# Side-chain substitutions in a minibinder against an hxlR-type domain protein

The target was an HTH hxlR-type domain-containing protein from a Clostridiales bacterium, and the binder was a helical protein of 76 residues.

Target sequence: MSEFDPSLPYDSDQMEKGLHLMESIIGGRWNPMILFMLEKGAQSYSALKNGIPYVSDTELKRKLDMLHKHGLIEKQGPADDGRKNEYRLTGFGRKIVHTLHHIMDISCQSCPPLEN

Starting binder: ETVFEAIQRLRRRAQQTTNRREKRALIKNAIVLYFVALMTGKESEETIDRMQRLLDTIDPKDLAAALGLAEEEEDQ

Modelled complex:
């Protein structure tokens, strides 16, 4: 039995994968914090580790690998300032973070977005 | 029907319905379509941007409810 409307352009298997990714990113421990830190710019592993309270090296490495495998982040090569293991959002990752911001901005409801 | 058109259709129907459970399901499906479009990488950047702008017009409370992130009402 299809869990999704069969008139949609993707089959149930594709839709289920998209649902699982969405839930993994939004509901996953540490993932929103990692992504929001990377929105500020490229971050070293150490910066991410220090900016996320109580995350272990094992968990952070695993989360970064998952985000990288799904194409949300990429590793930058050594920067001119000598850093290694810097991570940044991909274009795909920026779209996901934008959606997260839209969702998480529930408390800021005083003004419509009139800039555009 | 393109993916963008499907998202647009689902969003439009979500605006029209008074059934909260139906509204949440429609919005959830629209977001999932967007995620799948991102995962496949087959849509142009321009099309992805249009999809994102379309999702940005959804009330944040409705988005949060559809994703299970807001105060829930157990309708079941």

The binder's helix 1 lay against the target's N-terminal loop, and helix 2 against a largely nonpolar surface including target Met15, Leu21 and Met22. Helices 3 and 4 met the target helix running from Phe92 to Ile103.

All structures and binding outcomes here were computed from modelled interfaces, not measured. Each mutant was compared with the parent, the best design up to that point. Below, residues belong to the binder unless identified as the target's.

## 1. Positions 33, 38 and 52

The first mutant combined Leu33 to Phe, Leu38 to Gln and Gln52 to Lys. Leu33 had rested on target Leu8, Pro9, Tyr10 and Met15, and Leu38 on target Phe92 and Lys95. Gln52 had hydrogen-bonded to the backbone of target Lys95.

Predicted binding was lower, and the starting design remained the parent. The complex could not be modelled reliably, so crowding by Phe33, lost nonpolar packing at Gln38 and repulsion between Lys52 and target Lys95 were only possible explanations.

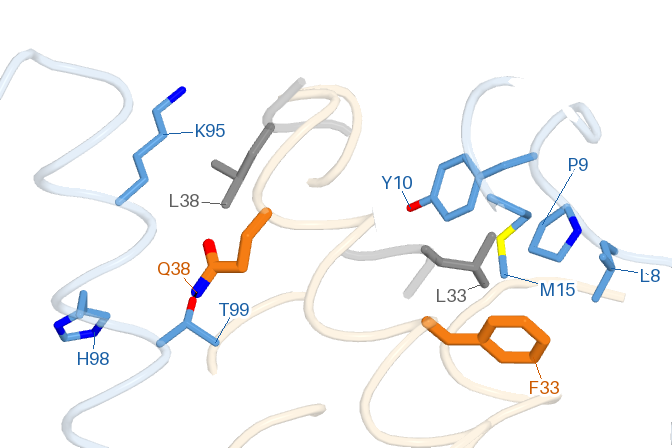
Leu33 to Phe and Leu38 to Gln near target Tyr10, Met15 and Lys95, with old side chains gray, new ones orange and target residues blue. Throughout, dashed lines are the polar contacts of just the one model drawn; the text goes by what most predictions agree on, which may be fewer bonds.

## 2. Positions 52 and 63

Gln52, which lay against target Lys95 and His98, was changed to Leu. Leu63, which touched target His102 and Ile103, was changed to Arg.

The model expected improved binding, and this mutant became the parent. Leu52 packed against target His98, Thr99 and His102, while Arg63 hydrogen-bonded to the backbone of target His102 and Ile103. Arginine suits exposed carbonyls near a helix end, though either substitution could have supplied the gain. Elsewhere, Lys28 paired with target Glu23 and Tyr34 bonded to target Thr99, while Asp49 lost its salt bridge to target Lys95.

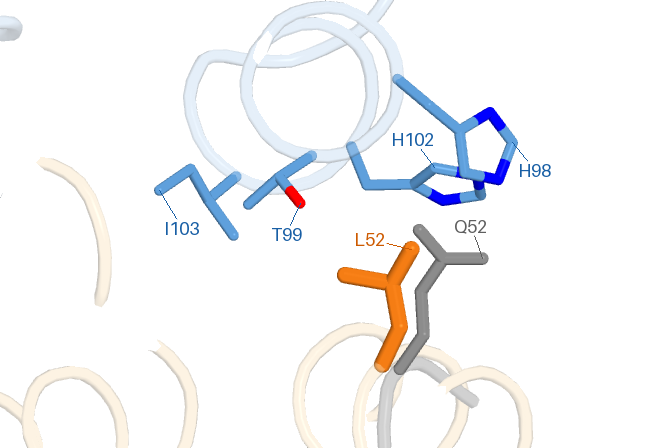
Gln52 to Leu near target His98, Thr99 and His102, with the old binder laid onto the new pose.

## 3. Positions 3, 63 and 67

The substitutions were Val3 to Ile, Arg63 to Val and Leu67 to Ile. Val3 had touched target Pro9 and Tyr10, Arg63 had bonded to the target backbone, and Leu67 had spanned target Met22, Ile26 and Ile103.

These produced much weaker predicted binding and were discarded. Ile3 kept the same partners, but Val63 could not replace arginine's hydrogen bonds, and Ile67 reached only target Ile26. The losses at 63 and 67 were the likelier causes.

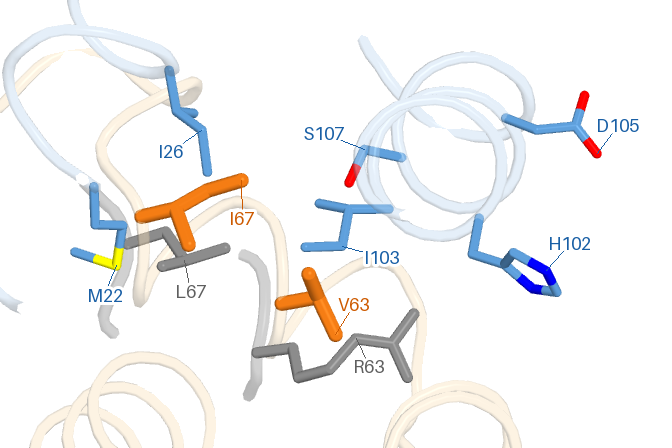
Leu67 to Ile and Arg63 to Val near target Met22, Ile26, His102 and Ile103.

## 4. Positions 45, 49 and 70

This mutant carried Glu45 to Asp, Asp49 to Glu and Ala70 to Ile. Glu45 had only grazed target Lys95, and the other two had no persistent partners.

In silico it looked like an upgrade, and it became the parent. Asp45 formed a salt bridge with target Lys95, and Glu49 hydrogen-bonded to target His98. Ile70 made no lasting contact, while Arg9's neighbour in helix 1, Arg13, paired with target Asp5. Changing the lengths of the acidic side chains probably aligned them better with their partners.

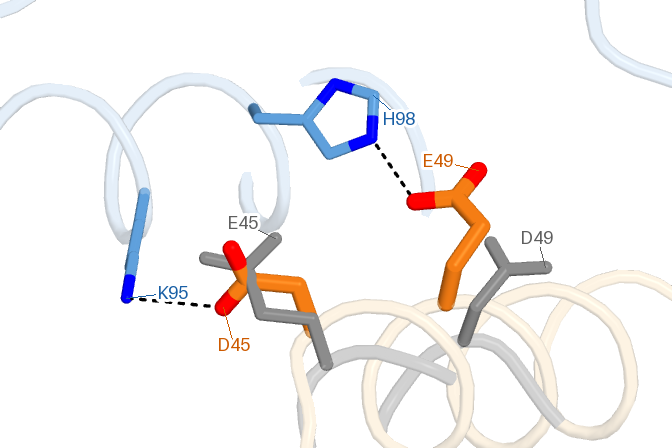
Glu45 to Asp and Asp49 to Glu beside target Lys95 and His98.

## 5. Positions 36 and 67

Val36, nestled against target Tyr10, Gln14 and Met15, was changed to Ala. Leu67, on target Met22, Ile26 and Ile103, was changed to Val.

So edited, the binder was predicted to bind less strongly, and the parent stood. Ala36 retained only target Tyr10, and both Val67 and Arg63 lost their packing on target Ile103. Shrinking both side chains probably left this interface underfilled.

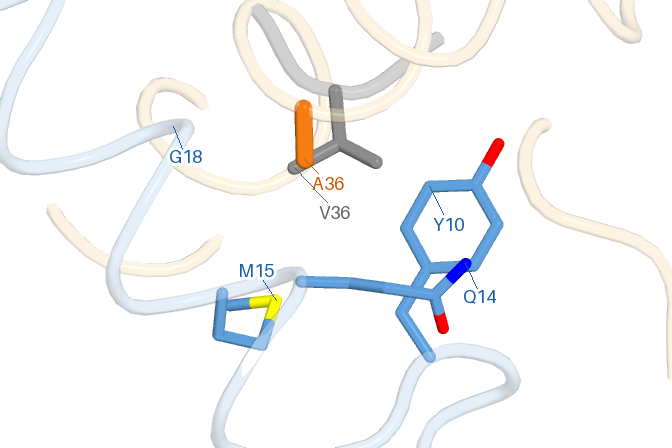
Val36 to Ala near target Tyr10, Gln14 and Met15.

## 6. Positions 28 and 34

Lys28 was changed to Trp and Tyr34 to Gln. Lys28 had lain across target Met22 and formed a salt bridge with target Glu23. Tyr34 had packed and hydrogen-bonded against target Thr99.

Computed binding was far lower, and neither substitution was kept. No dependable arrangement of the complex emerged. Tryptophan removed a complementary charge and added bulk, while glutamine reduced nonpolar surface, and either could have mattered.

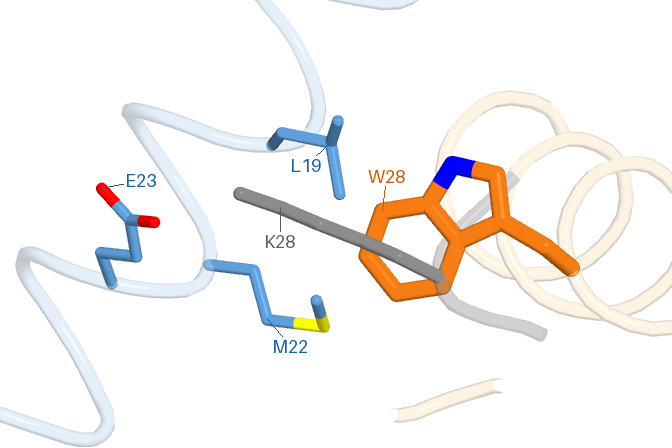
Lys28 to Trp near target Leu19, Met22 and Glu23.

## 7. Positions 49 and 67

This mutant paired Glu49 to Gln with Leu67 to Gln. Glu49 had bonded to target His98, and Leu67 had covered target Met22, Ile26 and Ile103.

The model expected greatly diminished binding, so the parent was retained. Gln49 had no stable partner, and Gln67 touched only target Ile26. An amide was probably a poor substitute both for the carboxylate beside histidine and for leucine on a hydrophobic patch.

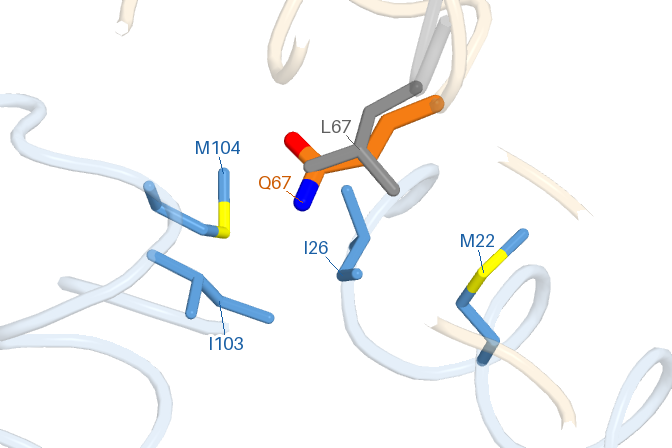
Leu67 to Gln near target Met22, Ile26 and Ile103.

## 8. Positions 1, 31 and 39

The substitutions were Glu1 to Asn, Ile31 to Met and Met39 to Lys. Glu1 had brushed target Ser7 and Pro9, Ile31 had rested on target Met22, and Met39 on target Lys17 and Leu21.

The result was weaker predicted binding, and the mutant was dropped. Asn1 made no lasting contact, Met31 shifted to target Ile103, and Lys39 lay against target Leu21 and Phe92. A positive charge among nonpolar groups, close to target Lys17, may have been costly.

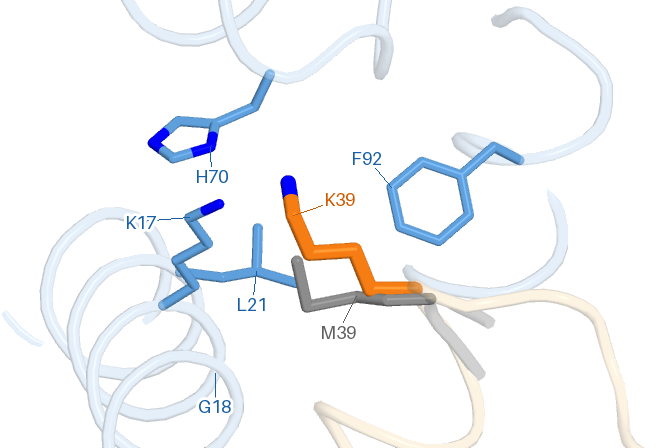
Met39 to Lys near target Lys17, Leu21 and Phe92.

## 9. Positions 2, 9 and 10

Thr2 was changed to Tyr, Arg9 to Leu and Leu10 to Glu. Thr2 had no regular partner, Arg9 had formed a salt bridge with target Asp5, and Leu10 had skimmed target Leu8.

Computationally this looked like a downgrade, and the parent stayed. Tyr2 and Glu10 made only glancing contacts, and Leu9 lost the salt bridge. Removing a positive charge and adding a negative one probably suited the target's acidic N-terminus poorly.

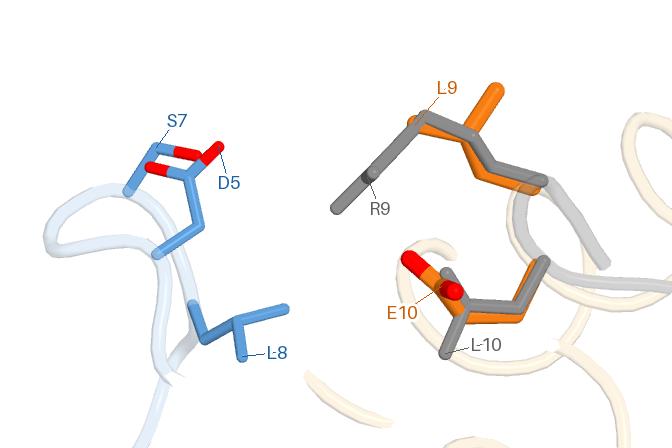
Leu10 to Glu and Arg9 to Leu near target Asp5, Ser7 and Leu8.

## 10. Positions 40 and 67

Thr40 to Val was combined with Leu67 to Val. Thr40 had lightly touched target Tyr10 and Gln14, while Leu67 had bridged target Met22, Ile26 and Ile103.

The mutant was predicted to bind less strongly and was set aside. Val40 packed on target Tyr10, but Val67 and Arg63 again lost their packing on target Ile103. That loss, shared with mutant 5, was a plausible cause.

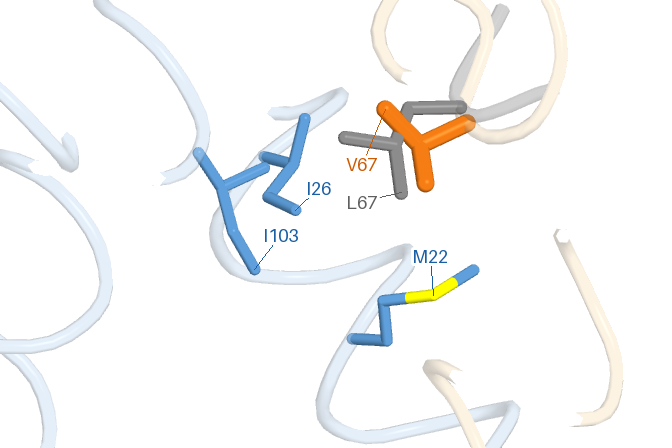
Leu67 to Val near target Met22, Ile26 and Ile103.

## 11. Positions 10, 35 and 45

This mutant carried Leu10 to Met, Phe35 to Arg and Asp45 to Ser. Leu10 had grazed target Leu8, and Asp45 had paired with target Lys95. Phe35 had sat among target Leu21, Met22, Ile96, Thr99 and Ile103.

Predicted binding was much lower, and the parent was kept. The model could not place the binder with any certainty. Burying arginine in a hydrophobic pocket was the most plausible problem, although serine also removed a charge pair.

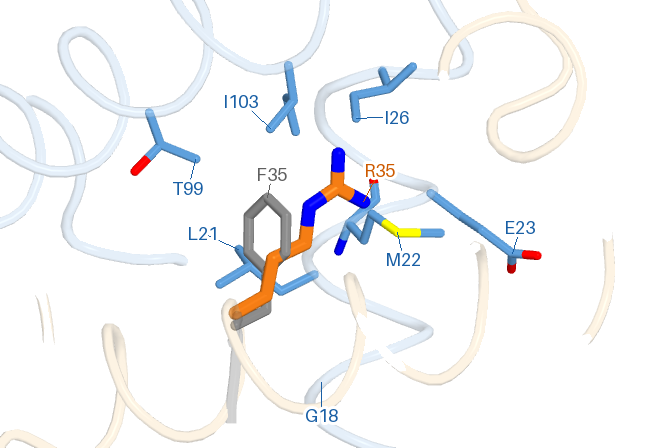
Phe35 to Arg near target Leu21, Met22 and Ile103, with the mutant laid onto the parent's pose.

## 12. Positions 33 and 37

Leu33, on target Leu8, Pro9, Tyr10 and Met15, was changed to Met. Ala37, at the fringe of target Tyr10, was changed to Val.

The model expected essentially unaltered binding, so the parent remained. Met33 gave up target Tyr10 while Val37 packed against it, and these changes may have cancelled.

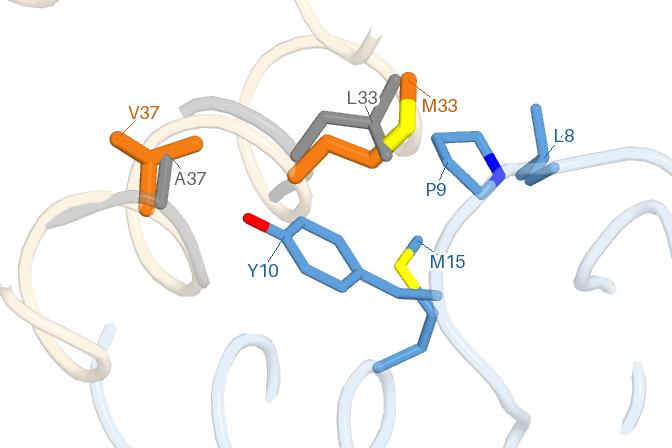
Leu33 to Met and Ala37 to Val near target Leu8, Pro9, Tyr10 and Met15.

## 13. Positions 34 and 67

Tyr34 to Ile was combined with Leu67 to Val. Tyr34 had hydrogen-bonded to target Thr99, and Leu67 had contacted target Met22, Ile26 and Ile103.

The pair produced tighter predicted binding and gave a new parent. Ile34 only brushed target Thr99, but this time Val67 kept all of leucine's partners, and Ile31 also reached target Ile103. Since Val67 had accompanied predicted losses in mutants 5 and 10, its effect seemed to depend on context. Removing the bulky tyrosine may have let the helices settle differently.

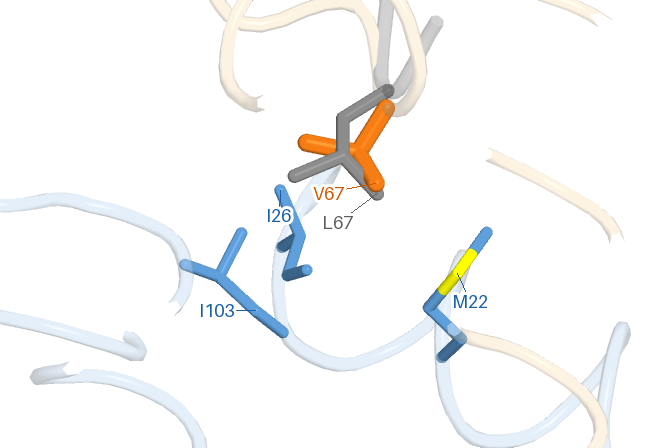
Leu67 to Val beside target Met22, Ile26 and Ile103.

## 14. Positions 39 and 40

Met39 was changed to Gln and Thr40 to Leu. Met39 had packed on target Lys17, Leu21 and Phe92, and Thr40 had skimmed target Tyr10 and Gln14.

In silico the changes were about neutral, and neither was retained. Gln39 kept target Leu21 and hydrogen-bonded to the backbone of target Gly18, while Leu40 packed on target Tyr10. These gains probably offset the lost methionine packing.

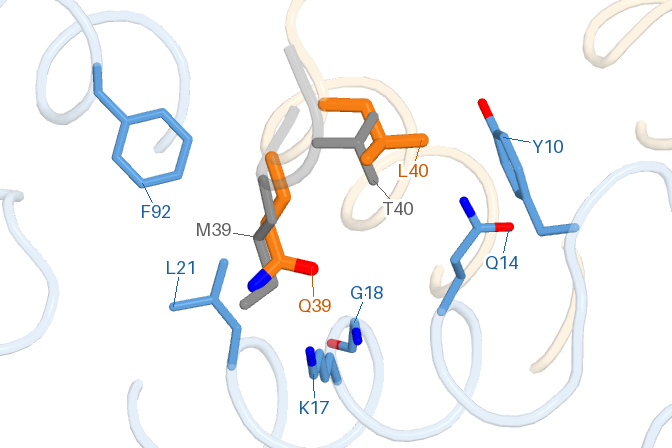
Met39 to Gln and Thr40 to Leu near target Tyr10, Gly18 and Leu21.

## 15. Positions 29 and 52

Asn29, then without a stable partner, was changed to Gln. Leu52, on target His98, Thr99 and His102, was changed to Glu.

The mutant was predicted to bind about as strongly, leaving the parent in place. Gln29 reached target Phe4 and the backbone of target Asp5. Glu52 hydrogen-bonded to target His98 and Thr99, but Glu49 lost its hold on that histidine, suggesting an exchange of interactions with little net gain.

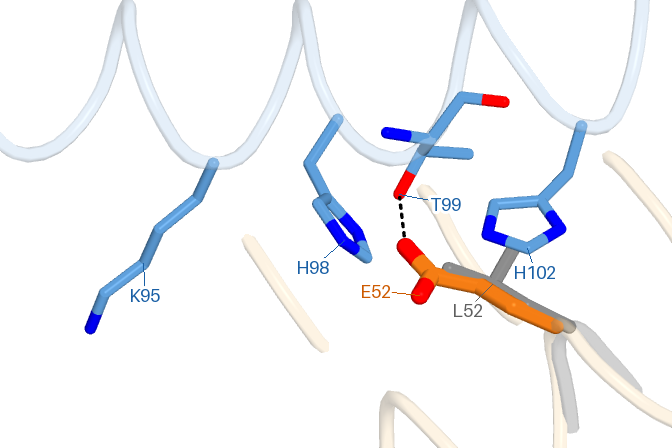
Leu52 to Glu near target His98, Thr99 and His102.

## 16. Positions 15, 25 and 54

The substitutions were Gln15 to Met, Ala25 to Arg and Leu54 to Val. None of the original residues had consistently touched the target.

Predicted binding was higher, and all three were kept. Arg25 hydrogen-bonded to target Ser2, while Met15 and Val54 remained out of contact. Arginine's reach toward the acidic N-terminus may have helped, though effects within the binder could not be excluded.

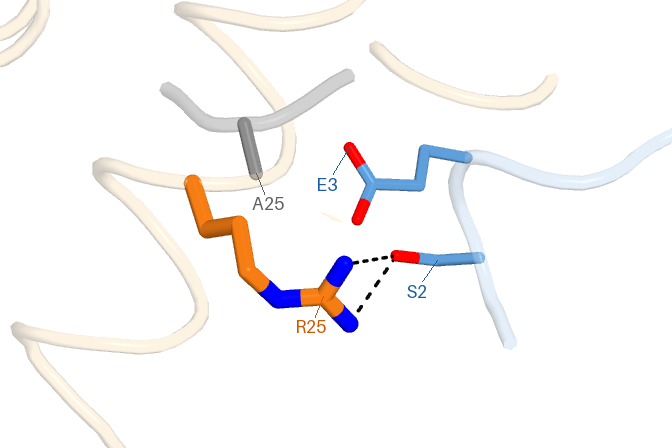
Ala25 to Arg near target Ser2 and Glu3.

## The resulting design

Mutant 16 was the best overall, combining the substitutions of mutants 2, 4, 13 and 16. Its interface was modelled with confidence, and its predicted binding far exceeded that of the starting design.

Final binder: ETVFEAIQRLRRRAMQTTNRREKRRLIKNAIVLIFVALMTGKESDETIERMLRVLDTIDPKDRAAAVGLIEEEEDQ

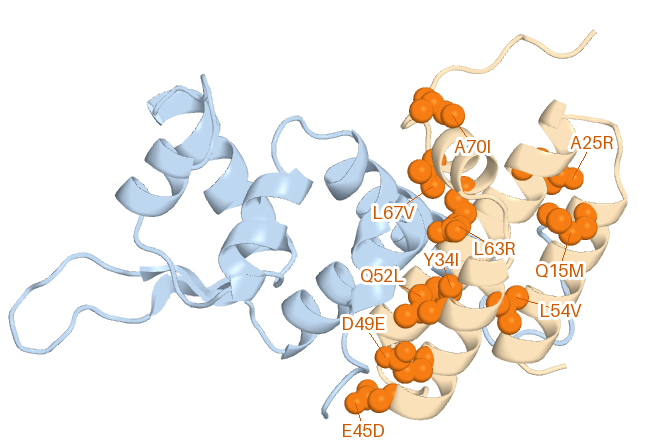
The final complex, with the target pale blue, the binder pale orange and side chains that differ from the start as orange spheres.

## What the target wanted from a binder

Because substitutions were made in groups, individual preferences remained inferences. The predictions favored a nonpolar core on helix 2: Ile31, Val32, Leu33, Phe35, Val36 and Met39 covered the surface formed by target Tyr10, Met15, Leu21, Met22, Ile96 and Ile103. Position 67 did best with an aliphatic side chain that reached target Met22, Ile26 and Ile103 together, which valine managed only alongside Ile34. Position 52 accommodated leucine or glutamate against target Thr99 and His102.

Around this core, the predictions favored complementary polar groups. Arg9, Arg25 and Lys28 faced target Asp5, Ser2 and Glu23, while Asp45, Glu49 and Asp56 met target Lys95, His98 and His102. Arg63 bonded to the backbone of target His102.

The modelled results argued against positive charge at 35 or 39, glutamine at 67, shrinking Val36, and giving up the charged side chains at 9, 28, 45, 49 or 63.